The target was a helix-turn-helix transcriptional regulator from Paenibacillaceae, possibly a single domain of the full protein. Its binding site lay along a largely hydrophobic helix face near the C-terminus and extended onto neighbouring loops. The binder was a nanobody, numbered here sequentially rather than by an antibody scheme. All structures and binding changes were computed, and none was measured in the laboratory.

Target sequence: MLGHVLIPENIGSTGSPDALTHAEREVLQLLAKEKTNKEIALELAISQRTVEYHLASINQKLGVKTRIGAIVKGFELGLLF

Starting nanobody: QVQLQESGGGLVQPGGSLRLSCAASGSTSSIRVMGWYRQDPGKGRELVALINRSGKTLYAGSVKGRFTISRDNAKNTVYLEMSSLKPEDTAVYYCNAVTRDWSGEYTEFWGQGTQVTVSS

Predicted complex (target, then binder):
């Protein structure tokens, strides 16, 4: 261990502001405004299934498990305006 | 395990100012973010402002430049200083806190709300 660098999976990987796509950033903004998945889908003219896909991708990229975690992490990373 | 108590709402004329307060009690050391949301009757709740433990802030575009969120760490209290108030700012304002526990799970807590009415 001492002669070997441990690199956790999340270091130098996804979880930065540059990792989110334009669509994912739009979904995150509406999530922070307390929109439901149905409301997000309507506003962006996409299916609820597509919203769920984006939310799952956001969660993976930000390293969070829940919608509130995504909002807090997005705020901390400067992704919300 | 966090309790939030808002105060400071009321009736004010357009162009006026108001200061909301939100005192947190309970497990306050786990709070990562506090803020304010507002809600018109029959509409969804919208973000107004957020502040984290280091004092970084985020504002909704409709209030930026008119509202200021701040915190007093010693009192576990956040404030919303509202100036240049407009009739469209009329809403119930809710304090919000988000905690993160030792397992990495986030939990939201809400106050009961305080009415702000801006009428000419």
């Amino acid at each position: 261990m001492l002669g070997h660098v441990l690199i956790p999976e999340n270091i130098g990987s996804t979880g930065s502001p540059d990792a989110l796509t334009h669509a994912e950033r739009e979904v995150l903004q509406l999530l922070a405004k307390e929109k439901t998945n149905k409301e997000i889908a309507l506003e962006l003219a996409i299916s609820q299934r597509t919203v769920e896909y984006h939310l799952a991708s956001i969660n993976q990229k930000l390293g969070v498990k829940t919608r509130i975690g995504a909002i807090v992490k997005g705020f901390e990373l400067g992704l919300l305006f | 395990q966090v309790q939030l108590q808002e105060s400071g709402g009321g009736l004010v004329q357009p162009g006026g100012s108001l200061r909301l307060s939100c005192a947190a009690s309970g497990s306050t050391s786990s709070i990562r973010v506090m803020g304010w949301y507002r809600q018109d009757p029959g509409k969804g709740r919208e973000l107004v402002a957020l502040i984290n433990r280091s004092g970084k802030t985020l504002y909704a575009g409709s209030v930026k430049g008119r509202f200021t969120i701040s915190r007093d760490n010693a009192k576990n209290t956040v404030y919303l200083e509202m100036s240049s108030l407009k009739p469209e700012d009329t809403a119930v304002y809710y304090c919000n806190a988000v905690t993160r526990d030792w397992s990495g799970e986030y939990t939201e807590f809400w106050g009961q709300g305080t009415q702000v009415t801006v009428s000419s």

Each design was made from, and compared with, the best one so far, called the template. Mutations always refer to the nanobody.

## Design 1: L50→I and S103→Y

The predicted affinity of the L50→I, S103→Y variant came out about even with the template, and neither mutation was kept. In CDR2, isoleucine packed against target F75 just as leucine had. Position 103 in CDR3 made no stable contact with either side chain.

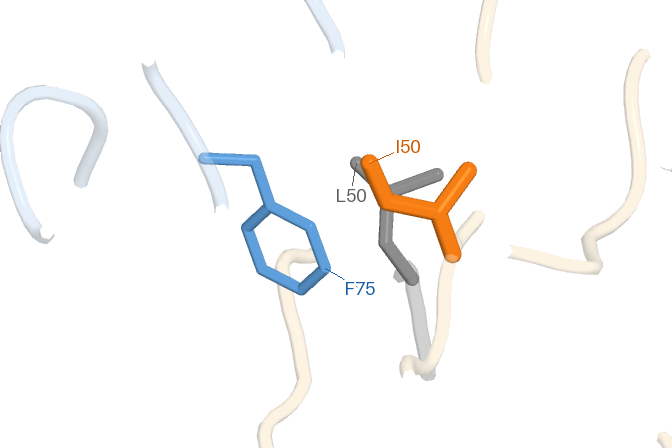
L50→I beside target F75, with the old side chain in gray, the new one in orange and target residues in blue. The close-ups each come from a single predicted structure, whose polar contacts are dashed; only those that persist from model to model count as bonds in the text.

## Design 2: R100→E and S103→E

With R100→E and S103→E, the prediction was better binding, and this design became the template. Neither CDR3 position held a contact before or after, but nanobody E108 gained a salt bridge to target R67. The more negative loop may have suited nearby basic target residues, though the two mutations' contributions could not be separated.

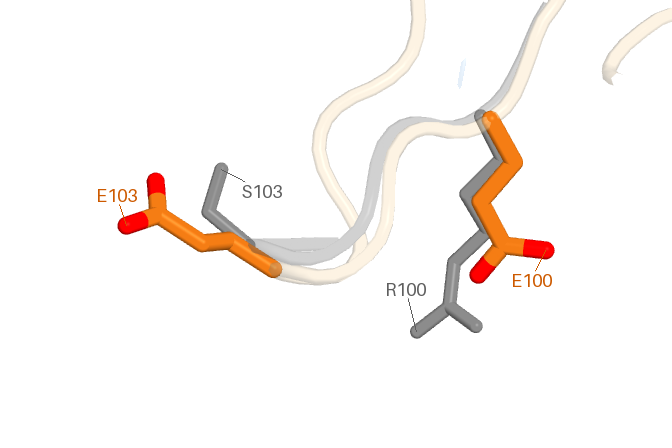
R100→E and S103→E, with no target residue close enough to be drawn.

## Design 3: K56→M and V98→Y

K56→M and V98→Y together improved predicted binding, and both were carried forward. In CDR3, tyrosine kept valine's packing on target I68 and V72, reached I71 and hydrogen-bonded to E34. In CDR2, methionine packed on target F75 and E76, giving up lysine's hydrogen bonds to their backbone.

Nanobody Y37 gained a hydrogen bond to the target A32 backbone and packing on K33, while nanobody L47 met target F81. Salt bridges from nanobody E105 and E108 to target K65 and R67 disappeared. The broader packing probably outweighed these losses.

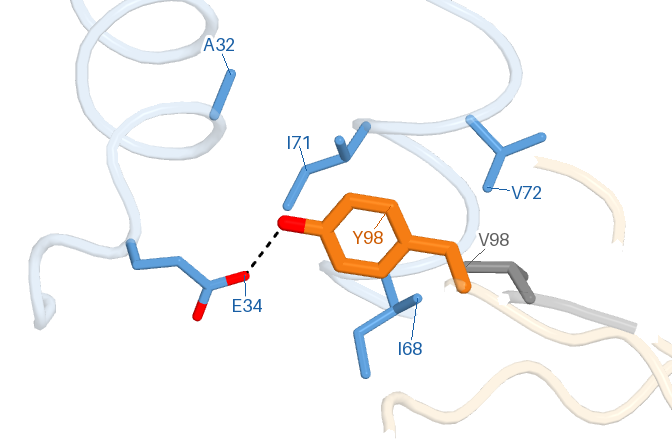
V98→Y with target A32, E34, I68, I71 and V72.

## Design 4: L58→F

Introduced into the template, L58→F tightened modelled binding and was retained. Both side chains at this CDR2 position packed on target F75, L80 and F81, although nanobody L47 now lost its contact with F81. The larger aromatic ring plausibly filled this hydrophobic patch more completely.

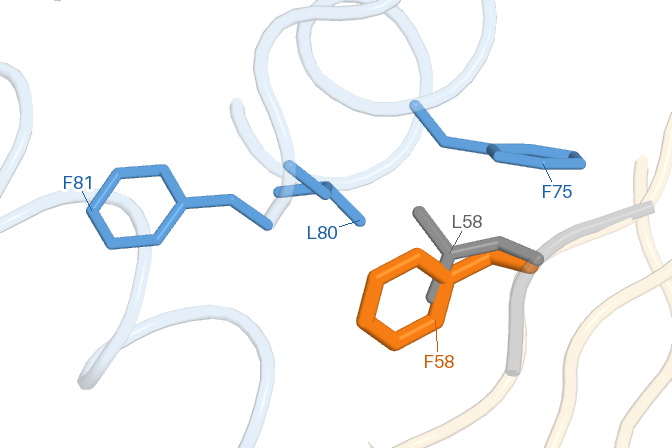
L58→F with target F75, L80 and F81.

## Design 5: M56→K and E108→Q

The combination of M56→K and E108→Q was predicted to be detrimental and was discarded. Lysine still packed on target F75 and E76. Glutamine in CDR3 still packed on I68 and removed a like-charge pairing with target E34. However, nanobody Y98 lost its hydrogen bond to E34 and Y37 its packing on K33, which may have cost more than any repulsion relieved.

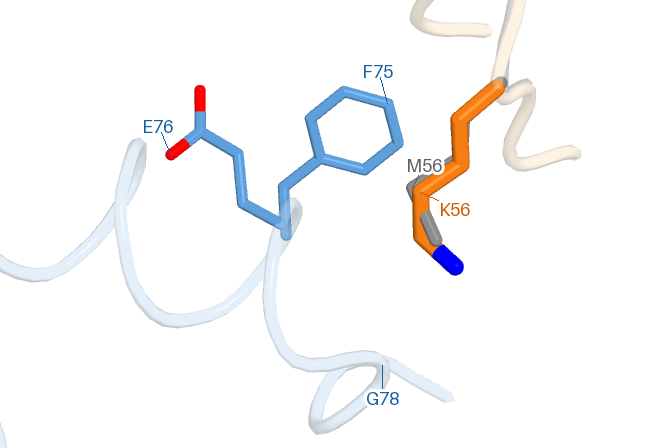
M56→K with target F75, E76 and G78.

## Design 6: T57→V

The T57→V variant was expected to bind less tightly than the template and was not kept. Both residues only grazed target F75, so the contacts did not explain the decline. Threonine's hydroxyl may have helped shape CDR2.

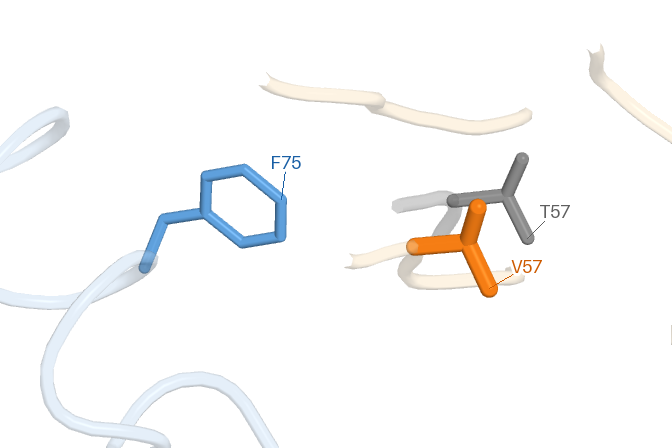
T57→V beside target F75.

## Design 7: F58→Y and T107→I

The computed affinity of the F58→Y, T107→I variant fell far behind the template, which was retained. Tyrosine kept target F81 but lost F75 and L80, and nanobody M56 came off target E76. Position 107 in CDR3 remained in marginal contact with I68. A hydroxyl in the hydrophobic patch was the likelier cause, although it was not tested alone.

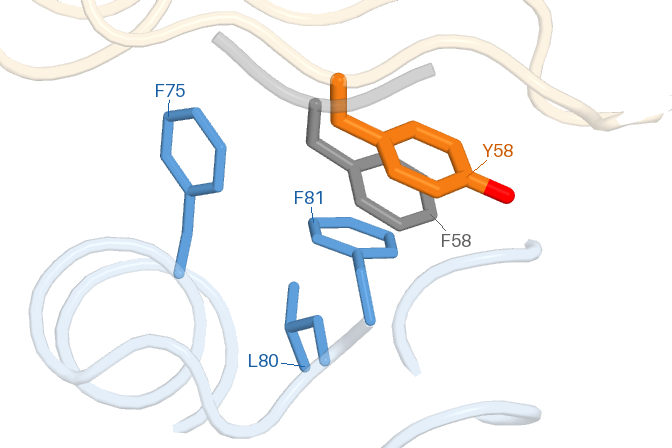
F58→Y with target F75, L80 and F81.

## Design 8: Y106→M and E108→Q

For Y106→M with E108→Q, the prediction was much worse binding, and the pair was dropped. In CDR3, Y106 had packed on target I68, G69 and V72, whereas methionine found no stable contact. Q108 only brushed I68, and the nanobody's Y37 and Y98 again lost their links to target K33 and E34. A flexible chain was probably a poor substitute for a flat ring against this helix.

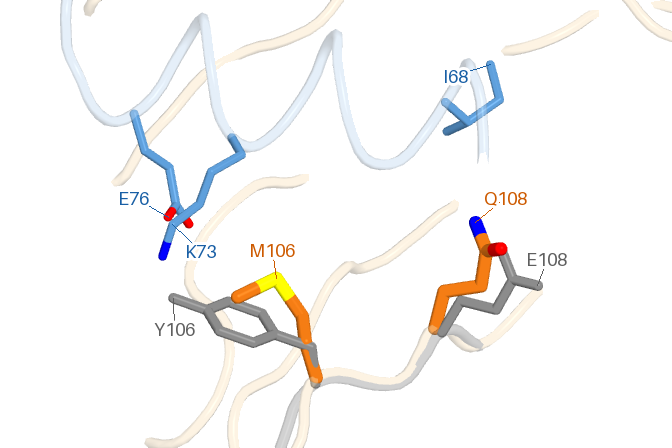
Y106→M and E108→Q with target I68, K73 and E76, the old binder laid onto the new pose.

## Design 9: Y106→D

Y106→D sharply weakened predicted binding and was rejected. Aspartate left the helix face for glancing contact with target G63 and V64, and the pose shifted. Nanobody Y37 exchanged target A32, K33 and E34 for I68, while nanobody E46 moved against the like-charged E34. This single mutation suggested that the ring at 106 helped anchor the whole pose.

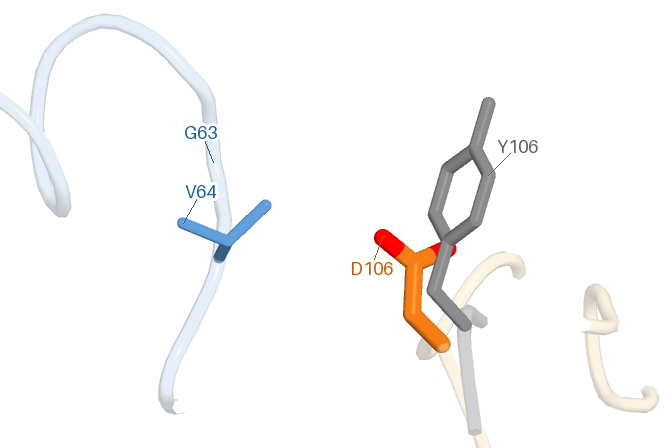
Y106→D with target G63 and V64, the old binder laid onto the new pose.

## Design 10: F58→L and E108→I

Introduced together, F58→L and E108→I greatly loosened modelled binding, so the template stood. Both positions kept their packing partners, but nanobody V33, M56 and Y98 lost their respective contacts with target V72, E76 and E34. Leucine had already fared worse than phenylalanine at 58, and removing the charge at 108 again brought no evident rescue.

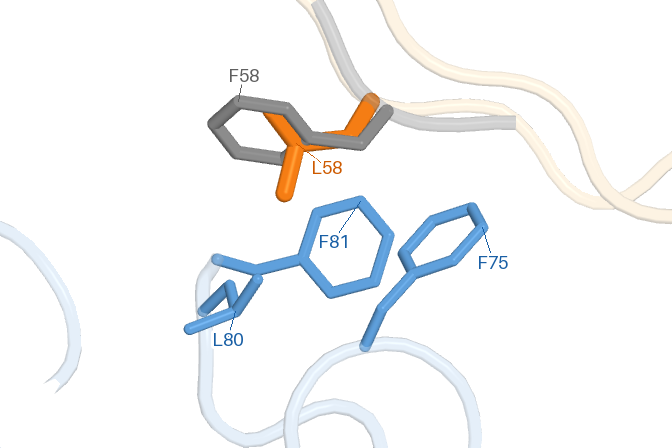
F58→L with target F75, L80 and F81.

## Design 11: Y98→V and T107→S

The Y98→V, T107→S pair was predicted to be strongly detrimental and was discarded. Valine retained target I68 and V72 but lost I71 and the E34 hydrogen bond, while serine gave up a slight contact with I68. Framework Y37 lost target A32 and K33, and W110 lost E34. This largely reversed the contacts gained in design 3, pointing to Y98 as their likely support.

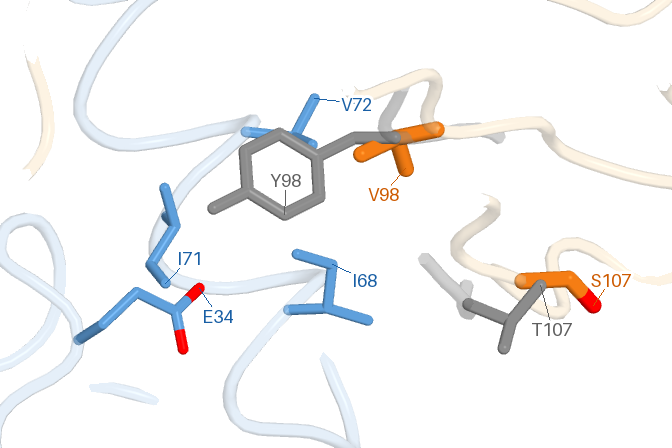
Y98→V and T107→S with target E34, I68, I71 and V72.

## Design 12: T57→K

The T57→K variant was expected to bind less tightly and was not adopted. Lysine, like threonine, made only fleeting contact with target F75, leaving the result unexplained. As with valine, an effect on the loop itself was possible.

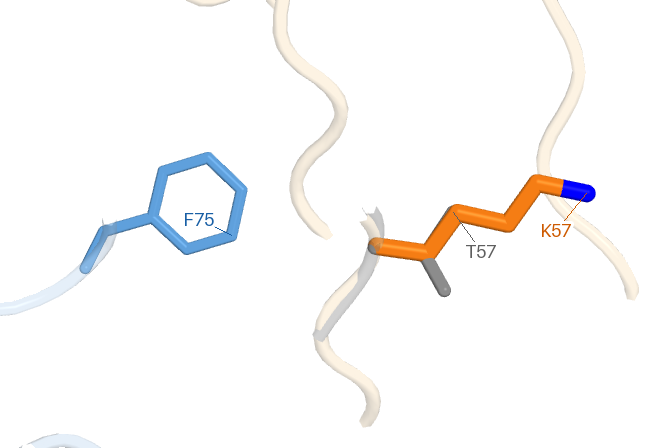
T57→K beside target F75, the old binder laid onto the new pose.

## Design 13: I51→Y and E108→W

The predicted affinity of the I51→Y, E108→W variant came out far below the template, which was kept. I51 in CDR2 had scarcely reached target F75, and E108 had packed on I68. The variant could not be placed reliably, so new contacts were unknown. Either bulky ring might have disturbed the fit.

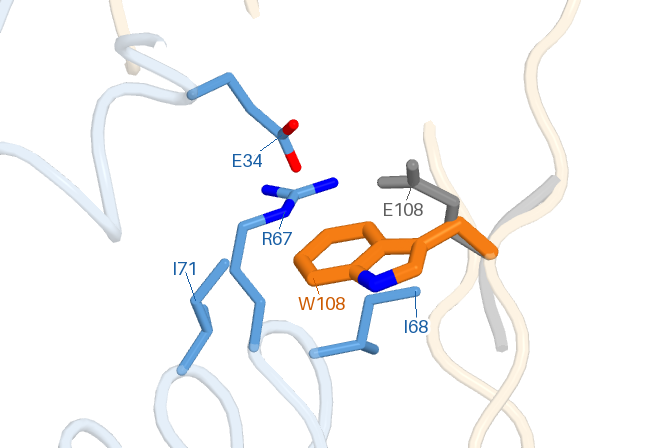
E108→W with target E34, R67, I68 and I71, the variant laid onto the earlier design's pose.

## Design 14: N52→T

With N52→T, the prediction was far worse binding, and the mutation was dropped. Asparagine had packed on target F75, but threonine yielded no dependable pose. Its branching close to the backbone may have distorted CDR2 or crowded F75.

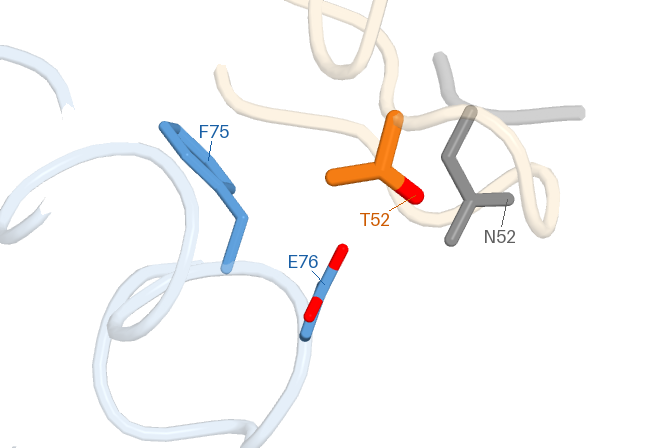
N52→T with target F75 and E76.

## Design 15: I51→V and Y98→R

I51→V with Y98→R caused predicted binding to deteriorate markedly, and both were rejected. The binding pose again became uncertain. Arginine could in principle have paired with target E34, but it placed a charge where tyrosine had covered I68, I71 and V72. The smaller side chain at 51 may also have contributed.

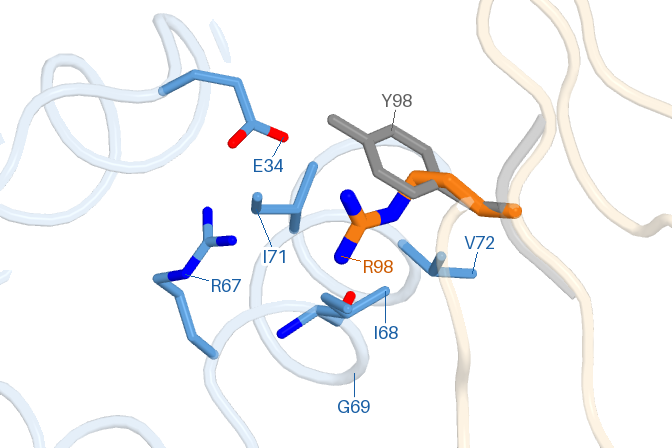
Y98→R with target E34, R67, I68, G69, I71 and V72, the variant laid onto the earlier design's pose.

## Design 16: L50→M and F58→Y

Introduced into the template, L50→M and F58→Y greatly loosened computed binding and were not kept. Methionine retained target F75 and added F81. Tyrosine lost F75 and L80, and nanobody M56 lost target E76, just as in design 7. The repetition with a different accompanying mutation further implicated the hydroxyl.

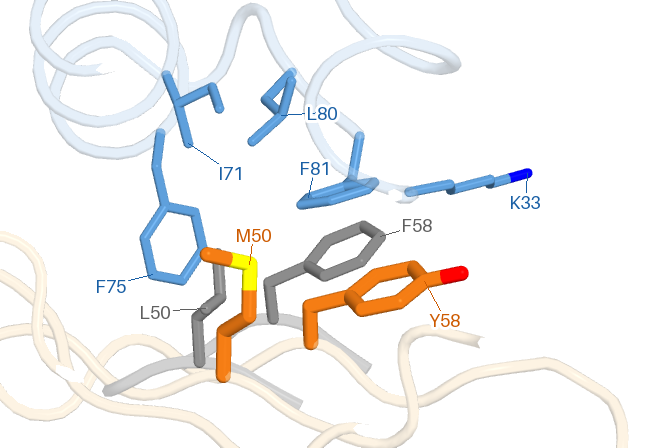
F58→Y and L50→M with target K33, I71, F75, L80 and F81.

## Final design and target preferences

Design 4 was the best overall, carrying K56→M, L58→F, V98→Y, R100→E and S103→E. It was predicted to bind far better than the starting nanobody, with moderate confidence in its interface.

Final nanobody: QVQLQESGGGLVQPGGSLRLSCAASGSTSSIRVMGWYRQDPGKGRELVALINRSGMTFYAGSVKGRFTISRDNAKNTVYLEMSSLKPEDTAVYYCNAYTEDWEGEYTEFWGQGTQVTVSS

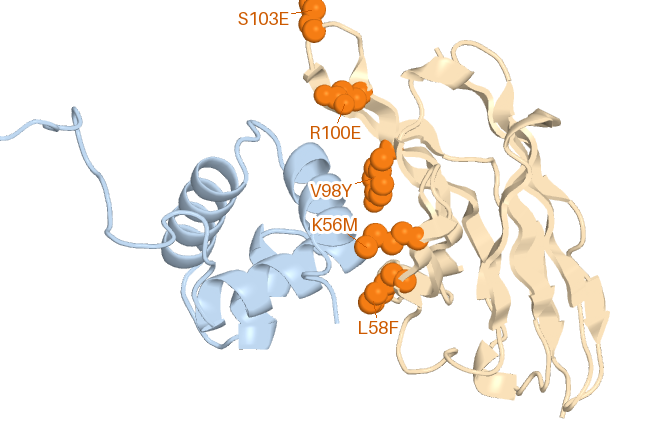
The final complex, with the target in pale blue, the binder in pale orange and side chains that differ from the start as orange spheres.

The predictions favored aromatic cover over the target's hydrophobic surfaces. On the nanobody, this meant F58 against target F75, L80 and F81, Y106 against I68, G69 and V72, and Y98 bridging I68, I71 and V72 to E34. Nanobody V33, L50, N52 and M56 completed the packing around target F75. At the edges, nanobody R32 paired with target E76, while Y37 and W110 met the A32–E34 segment. Glutamates at nanobody positions 100 and 103 were favored as a pair despite making no stable contact.

The predictions argued against a hydroxyl or smaller side chain at nanobody position 58, loss of the ring at 98 or 106, and the tested replacements of N52 and T57. Every design that changed I51 or E108 also fared worse, though always alongside another mutation. They therefore favored keeping E108, even beside the like charge of target E34.